Side-chain swaps in a minibinder against a MORN repeat protein

The target was a MORN repeat variant from Bacillota: MEIKVLTKEYVLNNGVDFEELWNEYCSDRILDKPENEGGKPFTGLVYELYNNNELNYYCFYKDGFEHGDYVEFYENGNIQSAQYMKYGSIVGKEETWFKSGMLKSVAEYEYGVCLNLKEWNEKGVLIKEKLEPTEDDLKIINSQKDWYKSIGME

The starting binder had 88 residues: MTFLDQLVEDGYLTEEEAEQAKEVFEKHPEDAKYYANARRMAFKEGREEGMNVLEIKLQYAETIIDFGKKSAEEREEAKKELNRKRKQ

The predicted pose of the binder on its target:
Amino acid sequence: MEIKVLTKEYVLNNGVDFEELWNEYCSDRILDKPENEGGKPFTGLVYELYNNNELNYYCFYKDGFEHGDYVEFYENGNIQSAQYMKYGSIVGKEETWFKSGMLKSVAEYEYGVCLNLKEWNEKGVLIKEKLEPTEDDLKIINSQKDWYKSIGME
Amino acid sequence: MTFLDQLVEDGYLTEEEAEQAKEVFEKHPEDAKYYANARRMAFKEGREEGMNVLEIKLQYAETIIDFGKKSAEEREEAKKELNRKRKQ
């Protein structure tokens, strides 16, 4: 799937800086204000900026977890990665690029576990390949499925 | 079930280590932004290194445990260093 990349202008106008968000106690769920001030799980677009005010990344959140497109950038504005998240885990296809803009890797994930991967160097030579998940990967996928079920997120 | 409970069930942490991490969250709720930032960095760095998701969760738990062993001054320095690293 080709990921539509949002512009910096759109992200800044429609998103919330991660610095404005808070953790739920003993959890990695993100809230719209401190829990002891009645914070609720955040849903919406989140971003952060580099020190030079260029876009570092943006990600959509649902009910306090990453859910939707997640795109990272280098400080020069070039795209670094594009991926899709469900409840804090990468699912589906991920593409990454070198700072030069050359394709670095493509991978496919399930429940945050890499199923396959191809990685190239900047000369376009394949340097790393994973063709299929291992038996350990499948065990981890099952652990992740059980964990998401236990927290009410399938 | 927390991610710490998952790590214990899957054999990545002992119950003692999981309790240490839970105590950090409970004793230092004011450091919530550090926990969130540390999580994001652990996942980003771990994926770049080819770690699986449970190894990444373990690394995050270890970061939390280590954070709790620091003095108050050292915890403030750790927050500044993490924030500097994130924005670089």

The target's site combined acidic and aromatic strand residues (E48, Y57, Y70), loops carrying W22, C26, E66 and I90, and a helical stretch from I140 to W147. All structures and binding outcomes here were computed, not measured. Each design was built on the best so far, the incumbent, and compared with it.

When it came to F25→L/K44→H, predicted binding stayed about where it was. Leucine in binder helix 2 rested against target C26 as phenylalanine had, while histidine in helix 3 replaced a salt bridge to target E72 with a hydrogen bond. Neither swap was kept.

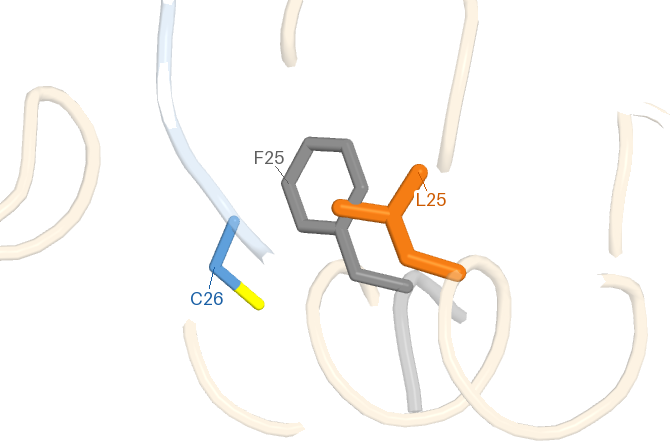
F25→L is shown beside target C26, with the old side chain gray, the new one orange and the target blue. Throughout, dashed lines are the polar contacts of just the one model drawn; the text follows the consensus of the predictions, so the two can differ.

Following M1→V/K57→V, the target was predicted to be bound about as well as by the incumbent, which stayed. The binder's first residue let go of target W147 and S150, and position 57 in helix 4 lost its hydrogen bond to target Q144, suggesting that these contacts were dispensable.

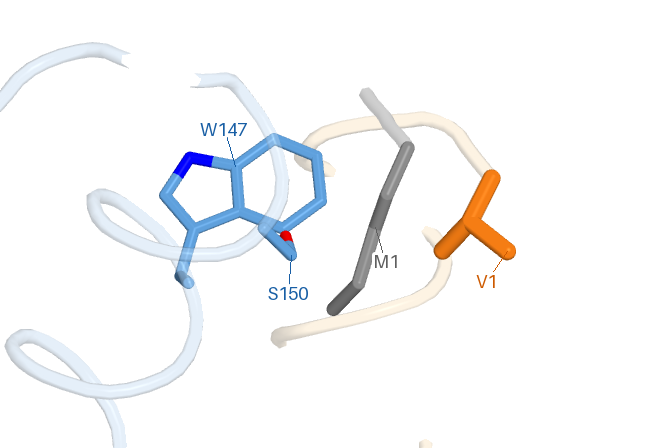
M1→V is shown with target W147 and S150.

Through F43→L, the binder's predicted affinity rose sharply. Phenylalanine in helix 3 had found no lasting partner, whereas leucine lay against target E66. Nearby, binder R47 gained contacts with target E94 and Y109, although binder K44 lost its salt bridge. The smaller, more flexible side chain may have let the helix sit better. This design became the incumbent.

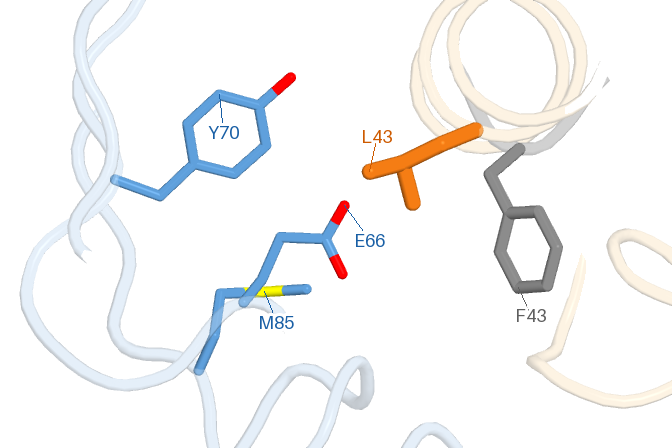
F43→L is shown with target E66, Y70 and M85.

As for M1→K/D10→N, modelled binding got better. The first residue moved from target S150 to W147, and asparagine in helix 1 preserved aspartate's hydrogen bond to target S143. Both swaps made the binder's net charge more positive, which may suit this acidic target, but neither was tested alone. Both were carried forward.

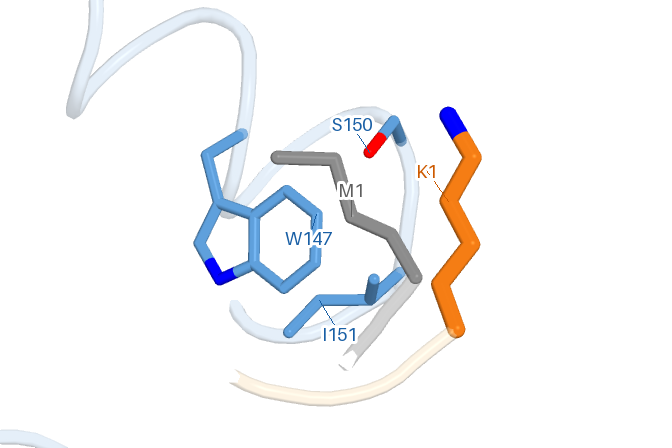
M1→K is shown with target W147, S150 and I151.

After Y35→F/E48→A, expected binding roughly matched the incumbent's. In binder helix 3, phenylalanine only grazed target N23, where tyrosine had rested, and alanine gave up a faint contact with target Q80. Neither the hydroxyl nor the carboxylate appeared essential, and the incumbent stood.

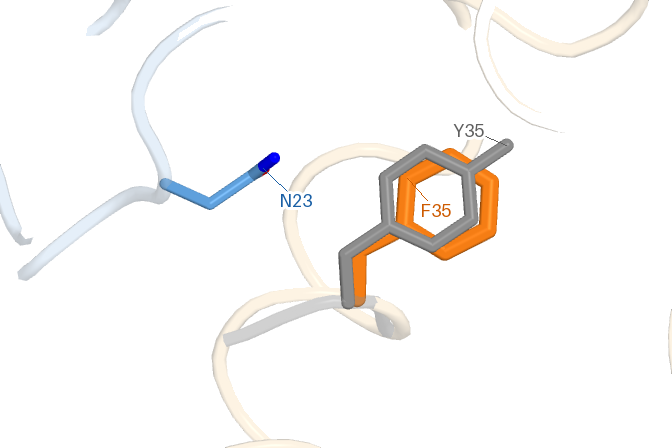
Y35→F is shown with target N23.

With the binder modified by M51→L, its computed affinity held steady. Neither side chain at this loop position engaged the target consistently, and the swap was dropped.

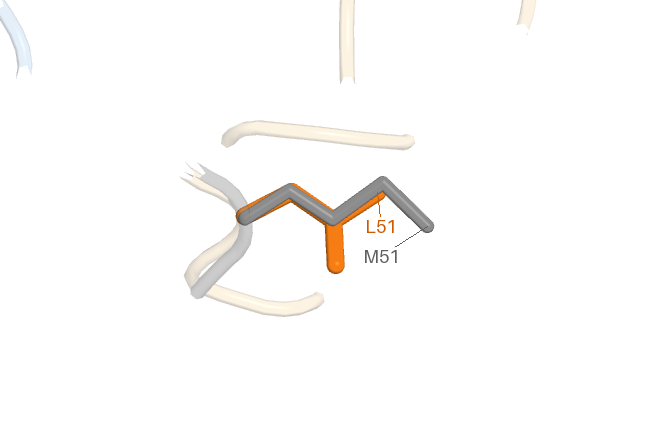
M51→L is shown with no target residue near enough to draw.

In the case of R47→S, predicted binding hardly moved. Arginine in helix 3 had hydrogen-bonded to target Q83 and Y109, leaned on I90 and paired with E94. Serine lost all of this, while binder K44 regained its salt bridge to target E72. That compensation, or the cost of stripping water from arginine, might explain why so rich a network seemed worth so little. The incumbent kept R47.

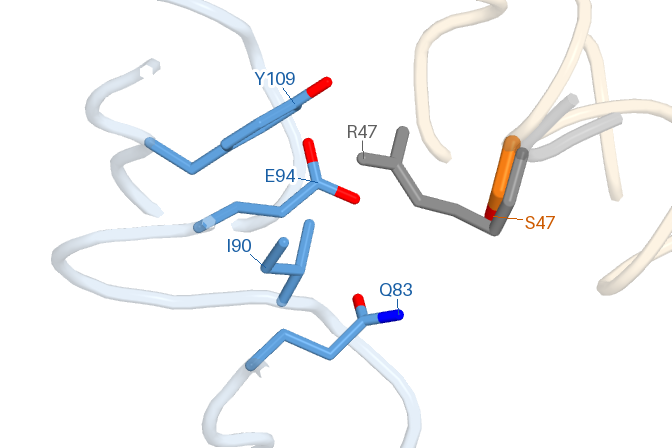
R47→S is shown with target Q83, I90, E94 and Y109.

Following F25→I/K57→S, the target was predicted to be bound far worse than by the incumbent. Isoleucine touched target Y25 as well as C26, and serine shed lysine's marginal contacts. Binder F3 also slid from target S27 and D28 to C26. Isoleucine's branching near the backbone may have disturbed the fit along this loop, but the swaps were not separated. Both were discarded.

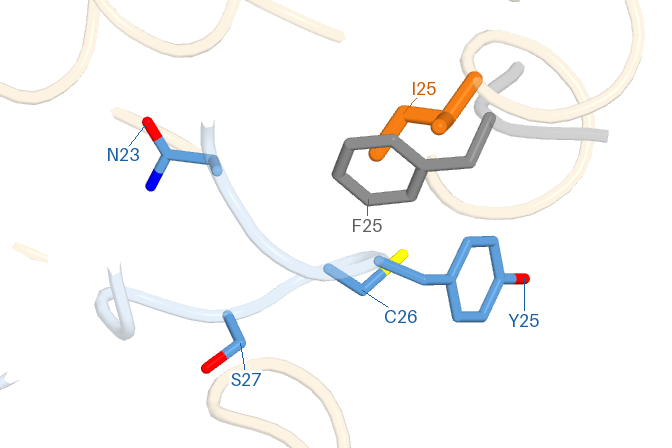
F25→I is shown with target N23, Y25, C26 and S27.

The swaps A32→S/Q88→R left modelled affinity about level. Serine in helix 3 turned a glancing contact into a hydrogen bond to the backbone of target N23, while the binder's terminal residue still only brushed the target around Y50. A new hydrogen bond often merely replaces one to water. Neither swap was retained.

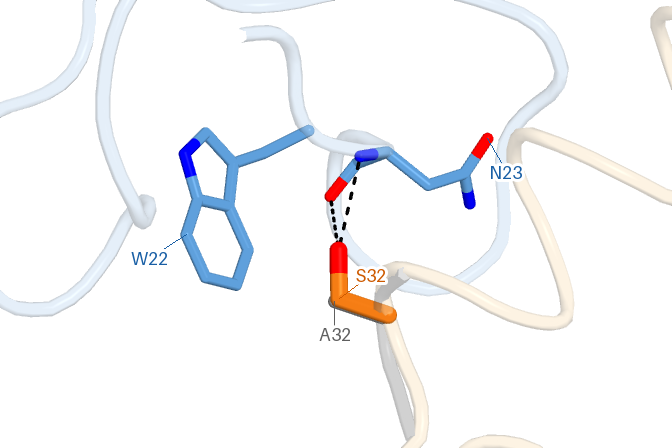
A32→S is shown with target W22 and N23.

When it came to F25→Y, computed binding stayed much the same. The ring kept its contact with target C26 and also reached the target's own Y25. The added hydroxyl seemed tolerated, but the incumbent remained.

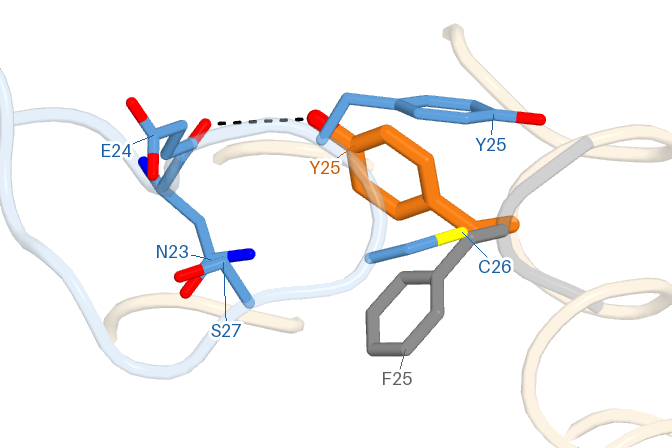
Binder F25→Y is shown with target N23 through S27.

After Q6→V/F25→S, the target was expected to be bound worse than by the incumbent. Valine in helix 1 still met target W147 but could not reproduce glutamine's hydrogen bond to target Q144. Serine left target C26 for its neighbour Y25. Either loss could have mattered, and the pair was set aside.

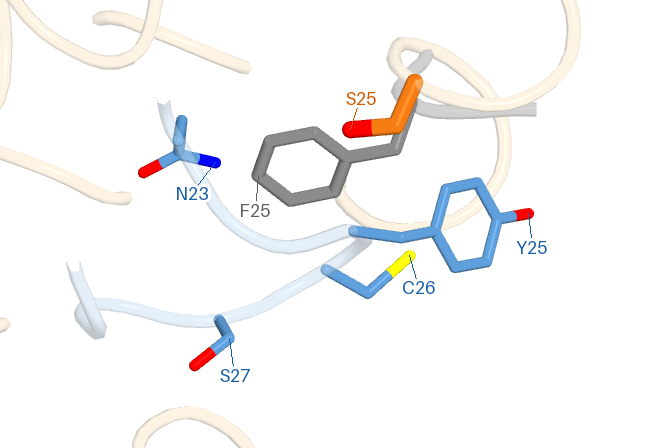
F25→S is shown with target N23, Y25, C26 and S27.

Through F25→R/L43→K, predicted affinity fell steeply. Arginine abandoned target C26 for Y25 and the backbone of E24, and lysine formed a salt bridge with target E66, where leucine had nestled. Binder R39 also lost its hydrogen bond to the backbone of target D28 and its contact with I30. New polar bonds apparently could not repay the lost packing, though each swap's share was unclear. Neither was kept.

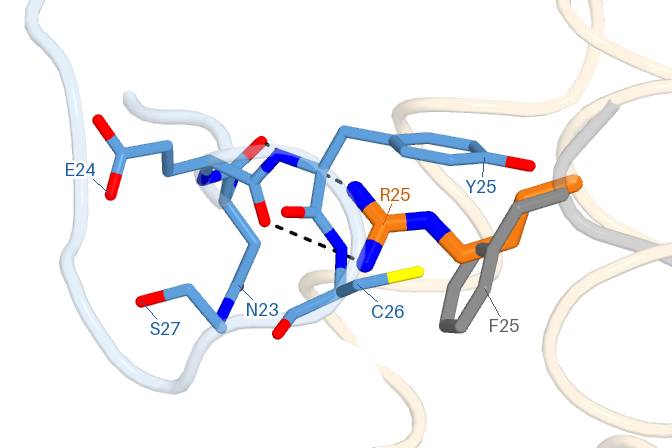
F25→R is shown with target N23 through S27.

As for L43→V/Q88→H, modelled binding got far worse. Valine made no stable contact with target E66, while histidine, like the glutamine before it, only skimmed the target. The shortened side chain at 43 was therefore the likelier cause, although it was not tested alone. The incumbent stood.

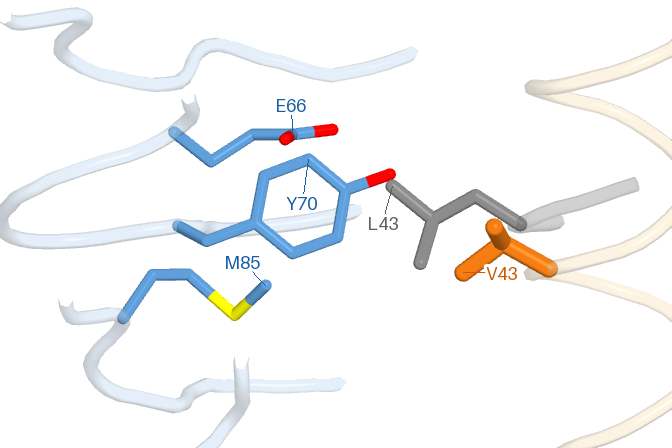
L43→V is shown with target E66, Y70 and M85.

Following N10→A, predicted binding was on a par with the incumbent's. Alanine gave up the hydrogen bond to target S143, which suggested that this bond contributed little. Asparagine stayed.

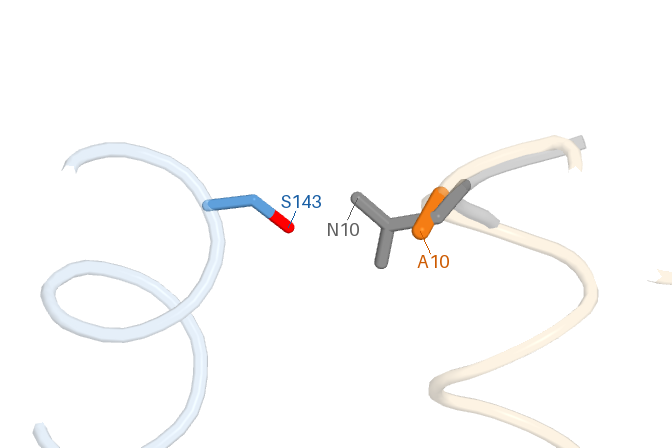
N10→A is shown with target S143.

With the binder modified by A36→V/R47→I, its computed affinity rose. In helix 3, valine kept alanine's contacts with target F18 and W22 but left N23. Isoleucine gave up arginine's polar network, stayed against target I90 and added Y70. Both plausibly fitted these hydrophobic patches better, though neither could be credited alone. Both were kept.

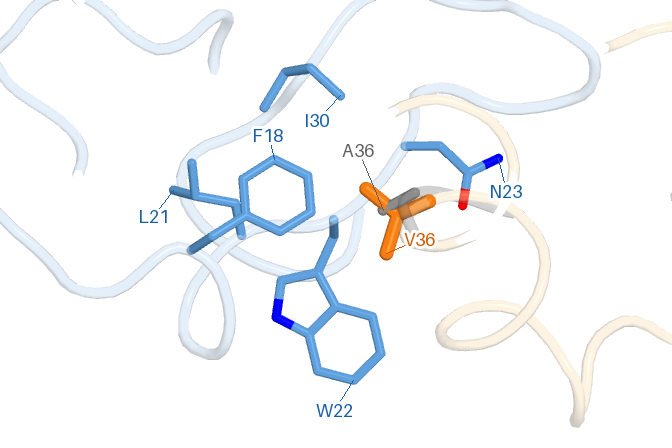
A36→V is shown with target F18, L21, W22, N23 and I30.

The best design overall carried M1→K/D10→N/A36→V/F43→L/R47→I and was predicted to bind far better than the start, with a confidently modelled interface: KTFLDQLVENGYLTEEEAEQAKEVFEKHPEDAKYYVNARRMALKEGIEEGMNVLEIKLQYAETIIDFGKKSAEEREEAKKELNRKRKQ

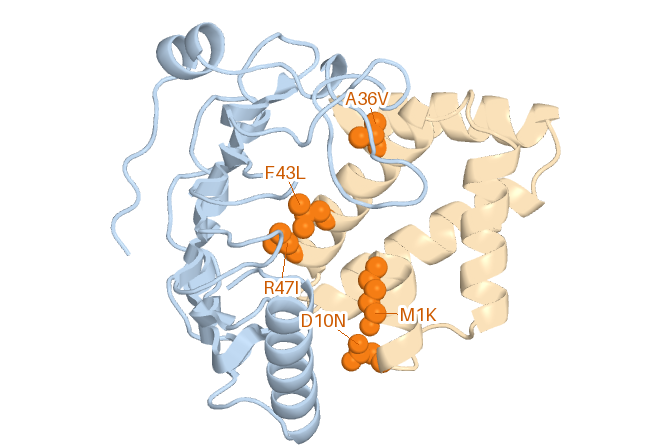
The final complex is shown with the target pale blue, the binder pale orange and the changed side chains as orange spheres.

Against this target, the predictions favored an interface carried by binder helix 3. The clearest preference was leucine at 43, against target E66, followed by valine at 36 and isoleucine at 47 as a pair, facing target F18, W22, Y70 and I90. Binder R39 and R40, never varied, supplied salt bridges to target E66 and E48. On the flanks, the favored binder had a ring or leucine at 25 against target C26, Q6 bonded to target Q144, and K1 together with N10 along the same target helix.

The predictions argued against phenylalanine at binder position 43 and, less certainly because those swaps came in pairs, against valine or lysine there and isoleucine, serine or arginine at 25. Overall, they favored nonpolar side chains of fitting size and shape over extra hydrogen bonds or salt bridges.